A nanobody against phosphoglycolate phosphatase

A surface that mixes charged side chains with hydrophobic ones and exposed loop backbone asks a binder to bury nonpolar groups without stranding polar ones. That was the problem at this site on a phosphoglycolate phosphatase from Dikarya.

The target sequence: MPRVKYILLDCDNTLCLSERLAFEACTDLTNEVLEKWGKPERYTVDQLLEDFVGHNFRGMLVGLQKKHGFTMTPEEVDAYVDRELGAVTAKLSEKCKPCPGVPEQLEWAKQQGYPMSVVSTSAKPRVVASVKKTGIDHYFKDEHIFSAATSMEKPSSKPDPAIYNFACEKLGVANKDTVTVEDSKSGATAAMRAGIPLIGYVGVYGIEEGKEKMEQMAKLLTEECKAAVIMYDWKEFPECLKKIESL

The starting nanobody, numbered sequentially rather than by an antibody scheme: EVQLVESGGRLVRTGGSLRLSCAASGFTFSDAIMGWFRQAPGKEREVVAAIDGDEGRTWHADSVKGRFTISRDNAKNTVYLQMNSLKPEDTAVYYCAAKESGRYSFGDYQYWGQGTQVTVSS

A model of the two together, with the target as the first chain:
Amino acid sequence: MPRVKYILLDCDNTLCLSERLAFEACTDLTNEVLEKWGKPERYTVDQLLEDFVGHNFRGMLVGLQKKHGFTMTPEEVDAYVDRELGAVTAKLSEKCKPCPGVPEQLEWAKQQGYPMSVVSTSAKPRVVASVKKTGIDHYFKDEHIFSAATSMEKPSSKPDPAIYNFACEKLGVANKDTVTVEDSKSGATAAMRAGIPLIGYVGVYGIEEGKEKMEQMAKLLTEECKAAVIMYDWKEFPECLKKIESL
Amino acid sequence: EVQLVESGGRLVRTGGSLRLSCAASGFTFSDAIMGWFRQAPGKEREVVAAIDGDEGRTWHADSVKGRFTISRDNAKNTVYLQMNSLKPEDTAVYYCAAKESGRYSFGDYQYWGQGTQVTVSS
């Protein structure tokens, strides 16, 4: 493969340690609801995950009412649902940290002359909050922060390749001349379906869950998503990129 | 292509039992969160039960707890809903749904089946 013409970067848990913080914001709203409706129960992140397996935020609010014996009007439920993005964005603006090694490797890539973009499923305000708080926003033009949820006329979600195809069209590059870094099965599948060479980042799983999960994800991204190389630590990024270019 | 195909819906009498099945293909079933939803005429769709992929942790709505049991068979890529002590208010179209296992996500379900009708007569 000739020199990579564009680097396409997932944001959540690839560039920024953002997924747990987003859920903390949802947990804060949950506890605010309980306080406002006079209930003594309070949730930790882990308790909320266990108690509401398979819910979205609206479904959790409905379930909370039944579980703790109170009633919200439809308008009150809608108001809290509407607050979700703002609460997540605020939490990320306050506390988001980069995945280890990211700022150093983005600087290296810039010095090497690689253009870079962000390609995310998340709504753009949330992505911008993360990259701004972590101090990496200056590596990306605003119009090159692509959101499947908010940048396209018809919203999409990974594993649909649409956001990758959209990004490549807007950047004026062929998919095969780019590289993607992704941590998740859905994002990696989107890249594979788009015909984009994939670096599977798994270091975040080692940080958040442990070595066994990290190795499980390395195998999954390789075997099911056809990652050309697995990156365990961002310090490996130059070697991973060289490997992509030697293909 | 992701496919979720429900089966087993039929007419049963109050107090009867029924087992719904959902065959899944086109994704890694063992890692997915699977859910059963239902929609009665004139009502909004609601989650009935869910099961994660890692430890098989389950959740059941209070209206069905003790009567319905979600389970999965990863070798067959199939999720089940065992429905006991059926009531007329359980009458609904039942949908199978799947989403990527995100430990820190209240994300929506990404994949949906076409539904299977369950009718519980007096």

All structures and binding outcomes here were predicted by computer, and none was measured.

Trial 1 made the swap G102S in CDR3 of the starting design, which had no reliable placement on the target and thus no contacts to read. Predicted affinity rose, and the variant became the current lead. Ser102 hydrogen-bonded to the target's Glu19, so the new hydroxyl may have helped locate the loop.

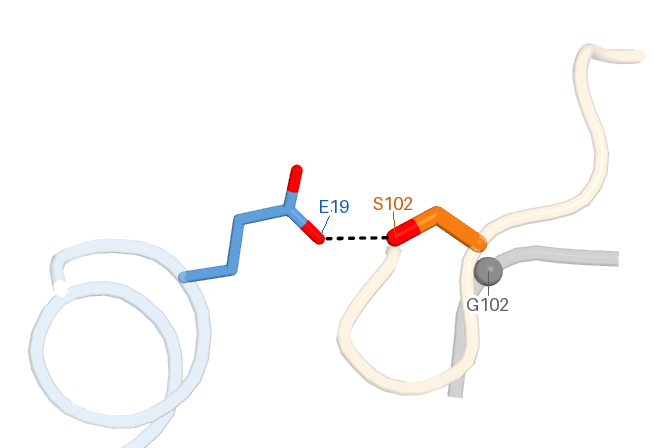
G102S beside the target's Glu19, with the old side chain gray, the new one orange and target residues blue. Here and below, any dashes link polar atoms that lie close in one sampled model; the text counts only contacts that most of the models share.

Trial 2 combined A50E in CDR2 with S105W in CDR3. Ala50 had rested against the target's Gly54, while Ser105 grazed its Phe23 and His55. Predicted binding was far weaker, and the pair was dropped. No convincing complex emerged; either larger side chain could have crowded the interface.

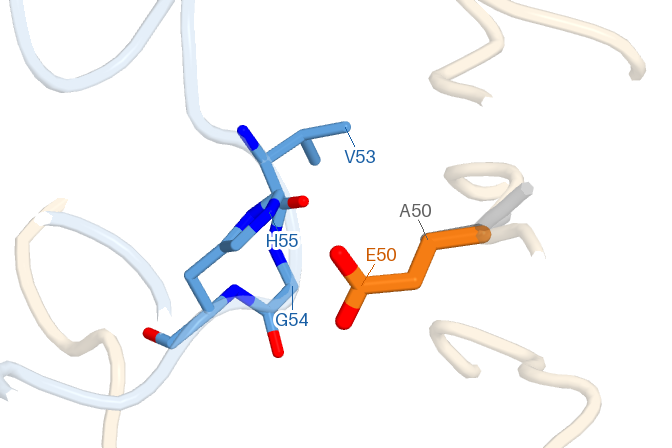
A50E near the target's Val53, Gly54 and His55.

Trial 3 tried K99N and Y104G in CDR3. Lys99 had lain against the target's Gly54 and hydrogen-bonded to its His55 backbone. Tyr104 had contacted target residues Glu19, Arg20, Phe23 and Leu49, with a hydrogen bond to Arg20. The swaps were predicted to be strongly deleterious and were discarded. The nanobody had no dependable pose, plausibly because one or both anchors had gone.

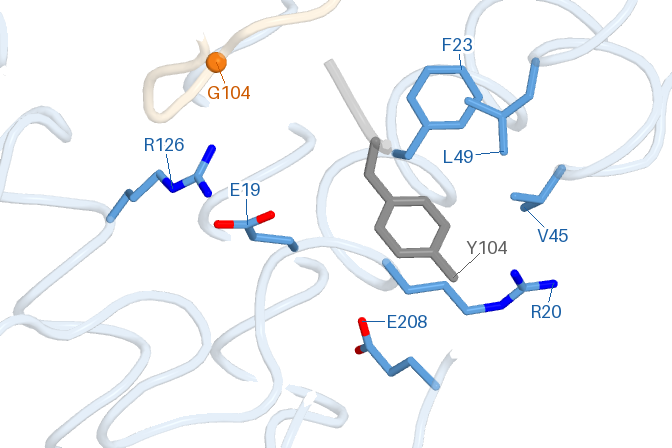
Y104G laid onto the earlier pose, near the target's Glu19, Arg20, Phe23 and Leu49.

Trial 4 paired Y104Q, at that same tyrosine, with F106M. Phe106 had nestled among the target's Phe23, Cys26, Leu48, Phe52, His55, Asn56, Phe57 and Met60, hydrogen-bonding backbone to backbone with Phe57. Predicted affinity fell sharply, so the current lead stood. The variant could not be placed reliably. Flexible chains may have replaced the rings poorly, though neither swap was tested alone.

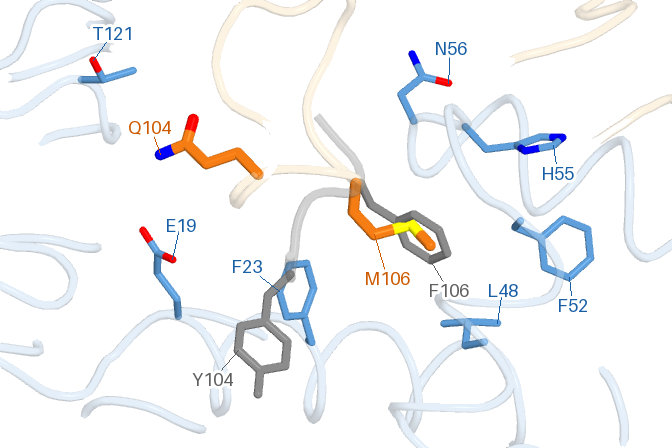
F106M and Y104Q with the target's Glu19, Phe23, Leu48 and Phe52.

Trial 5 brought together S102F and Y104G, changing the serine and tyrosine that both met the target's Glu19. This was predicted to be harmful and was not kept. The binding mode was again uncertain, perhaps through loss of the serine's hydrogen bond, the tyrosine's packing or both.

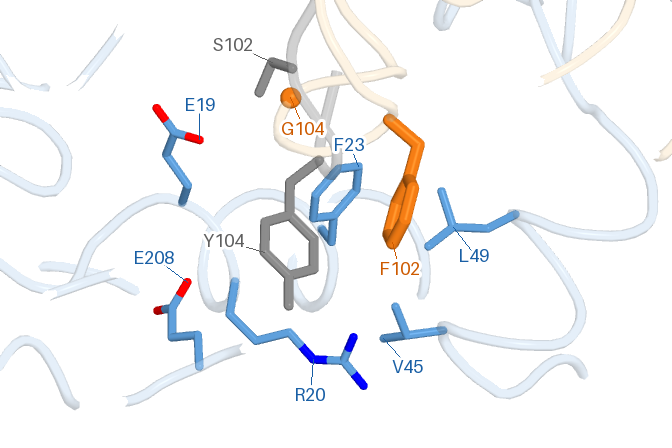
Y104G and S102F near the target's Glu19, Arg20, Phe23 and Leu49.

Trial 6 made T28D in CDR1 and G107S in CDR3. Thr28 had leaned on the target's Lys185, and Gly107 had brushed its His55 and Asn56. Predicted binding was stronger, and both swaps were carried forward. Asp28 added a salt bridge to Lys185, despite the like charge of the target's Glu224 nearby, while Ser107 kept the same faint contacts. The bridge was a plausible contributor, but serine could also have steadied the loop.

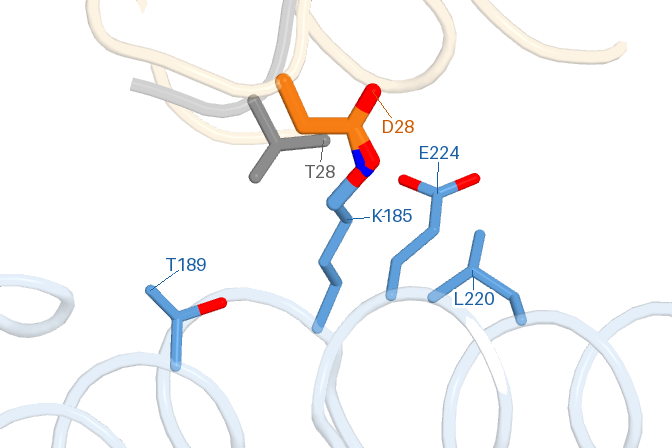
T28D among the target's Lys185, Thr189, Leu220 and Glu224.

Trial 7 introduced S101G and R103K in CDR3. Ser101 had no consistent partner, whereas Arg103 lay against the target's Glu209 in a salt bridge. The pair was predicted to be beneficial and entered the current lead. Gly101 remained free, and Lys103 kept the bridge. Elsewhere, the binder's Ser102 regained its hydrogen bond to target Glu19, and its Glu100 left target Ser186. The loop may have settled differently, through either swap.

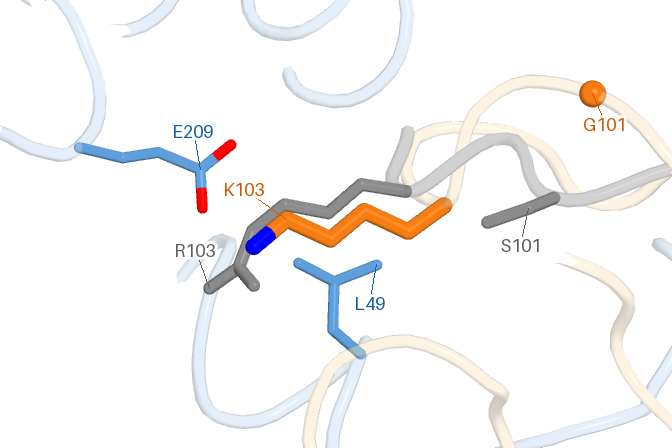
R103K and S101G with the target's Leu49 and Glu209.

Trial 8 coupled S30T in CDR1 with the reversion S107G. Ser30 had only skimmed the target's Lys185, as Ser107 had its His55 and Asn56. Predicted affinity fell, and both serines stayed. Thr30 found no steady partner, Gly107 retained the light contacts, and the binder's Phe106 lost touch with target Phe52. That fitted a role for Ser107 in supporting its neighbour, without excluding a cost from Thr30.

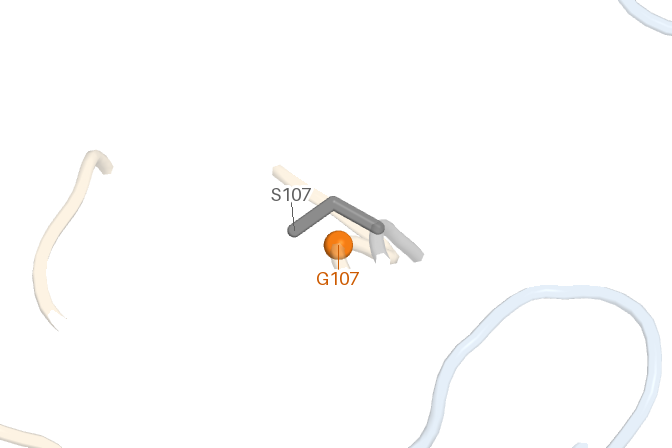
S107G, with no target residue close enough to be drawn.

Trial 9 was the single swap D28W, at the aspartate bridging to the target's Lys185. It was predicted to be neutral, and Asp28 was retained. Tryptophan spread across target residues Lys185, Thr189, Leu220 and Glu224. Broader packing and relief of charge repulsion probably offset the missing bridge.

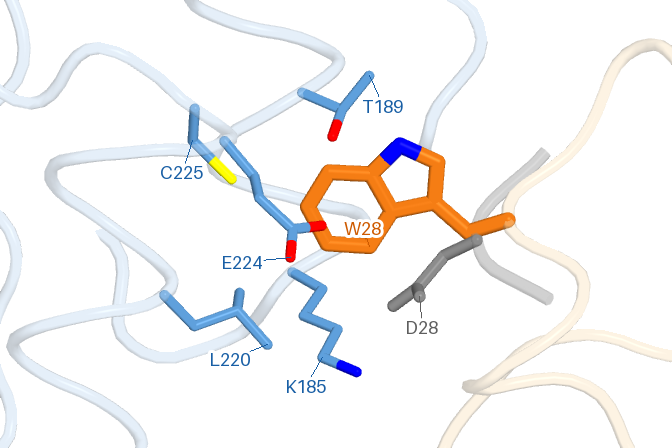
D28W among the target's Lys185, Thr189, Leu220 and Glu224.

Trial 10 applied F106T and S107T to the ring in the largely hydrophobic pocket and its lightly engaged neighbour. Predicted binding was about the same, and the current lead was unchanged. Thr106 kept packing only with the target's Phe23, but preserved the backbone bond to Phe57 and hydrogen-bonded to target Glu84. Thr107 grazed target Asn56, and the binder's Lys99 lost its bond to target His55. The new polar contact may have compensated for the losses.

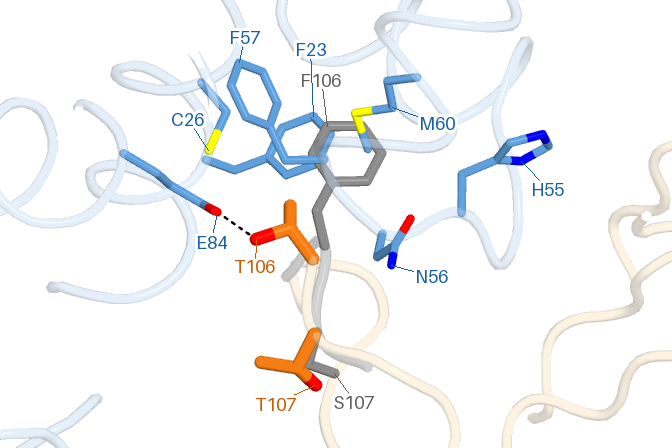
F106T and S107T with the target's Phe23, Asn56, Phe57 and Glu84.

Trial 11 combined S102G and Y104G, at the serine bonded to the target's Glu19 and the tyrosine lying across the adjoining helical surface. Predicted affinity dropped steeply, and neither swap was adopted. No trustworthy pose remained. Besides removing contacts, the glycines may have left CDR3 too mobile.

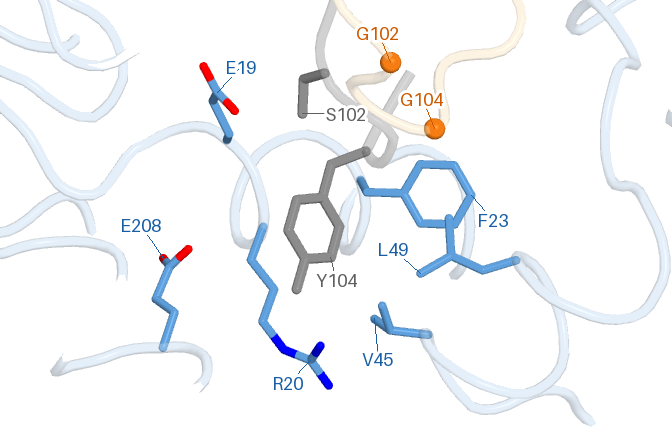
Y104G and S102G laid onto the earlier pose, near the target's Glu19, Arg20 and Phe23.

Trial 12 made G26R in CDR1 and E100H in CDR3. Gly26 had no lasting contact, and Glu100 sat against the target's Pro159. The swaps were predicted to be helpful and joined the current lead. Arg26 stayed unengaged and His100 still met Pro159. Elsewhere, the binder's Asp31 gained a hydrogen bond to the target's Ser186 backbone, and its Trp59 reached target Val53. Contacts at the swapped positions did not explain the gain.

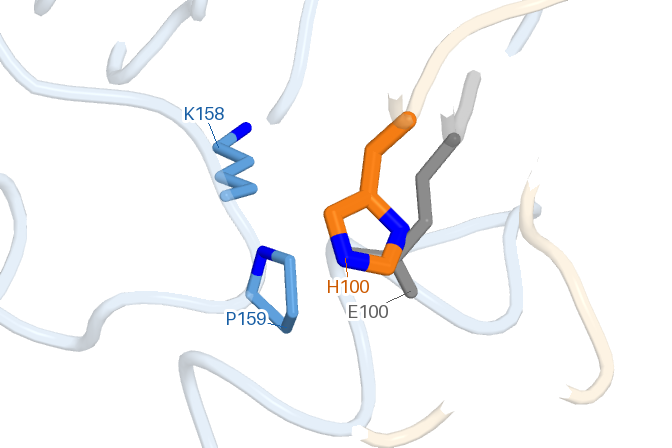
E100H beside the target's Lys158 and Pro159.

Trial 13 tested K103G alone, at the lysine paired with the target's Glu209. Predicted binding was much weaker, so Lys103 stayed. Glycine merely brushed target Leu49. The lost salt bridge, which arginine had also supplied, was the likeliest cause, although added flexibility could have contributed.

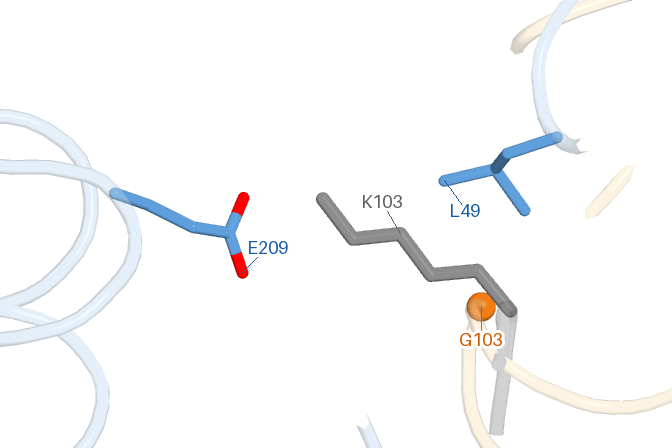
K103G with the target's Leu49 and Glu209.

Trial 14 made S102K and F106L, changing the serine bonded to the target's Glu19 and the ring in the pocket. The combination was predicted to be deleterious and was set aside. Lys102 formed a salt bridge with Glu19. Leu106 kept the backbone bond but no longer reached the target's Leu48, Phe52 or Met60. The binder's Arg57 and Lys103 gained packing with target Val53 and Leu49, respectively. Since threonine had been tolerated at 106, reduced pocket filling alone was an incomplete explanation; leucine lacked its polar contact, and lysine may have suited 102 poorly.

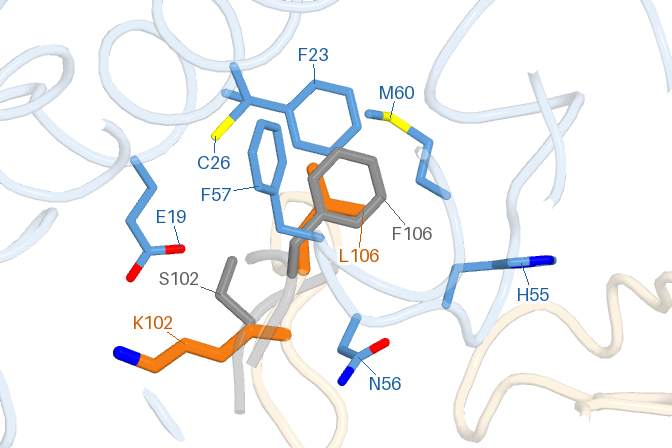
F106L and S102K with the target's Glu19, Phe23, Phe57 and Met60.

The best design overall came from trial 12 and carried G26R, T28D, E100H, S101G, G102S, R103K and G107S. Its predicted binding was far stronger than that of the start, with a confidently modelled interface.

Its sequence: EVQLVESGGRLVRTGGSLRLSCAASRFDFSDAIMGWFRQAPGKEREVVAAIDGDEGRTWHADSVKGRFTISRDNAKNTVYLQMNSLKPEDTAVYYCAAKHGSKYSFSDYQYWGQGTQVTVSS

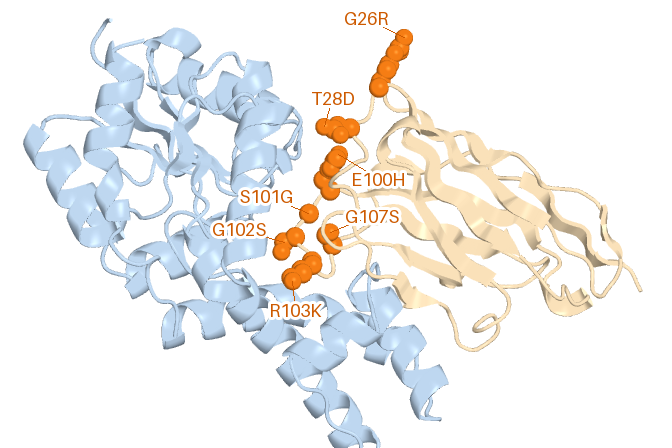
The whole final complex, with the target pale blue, the binder pale orange and side chains differing from the start as orange spheres.

The predictions favored an interface carried by CDR3: a small hydrogen-bonding residue at 102 for the target's Glu19, a positive charge at 103 for its Glu209, and tyrosine at 104 across its Arg20, Phe23 and Leu49. Every variant lacking that tyrosine fared worse, though each carried another swap. Position 106 accepted pocket-filling phenylalanine or, alongside Thr107, hydrogen-bonding threonine, both bonded to the target's Phe57 backbone. In CDR1, aspartate or tryptophan at 28 suited the surface around target Lys185. The predictions argued against glycine at 102 through 104 and, less certainly because the swaps were paired, against bulky residues at 50, 102 and 105.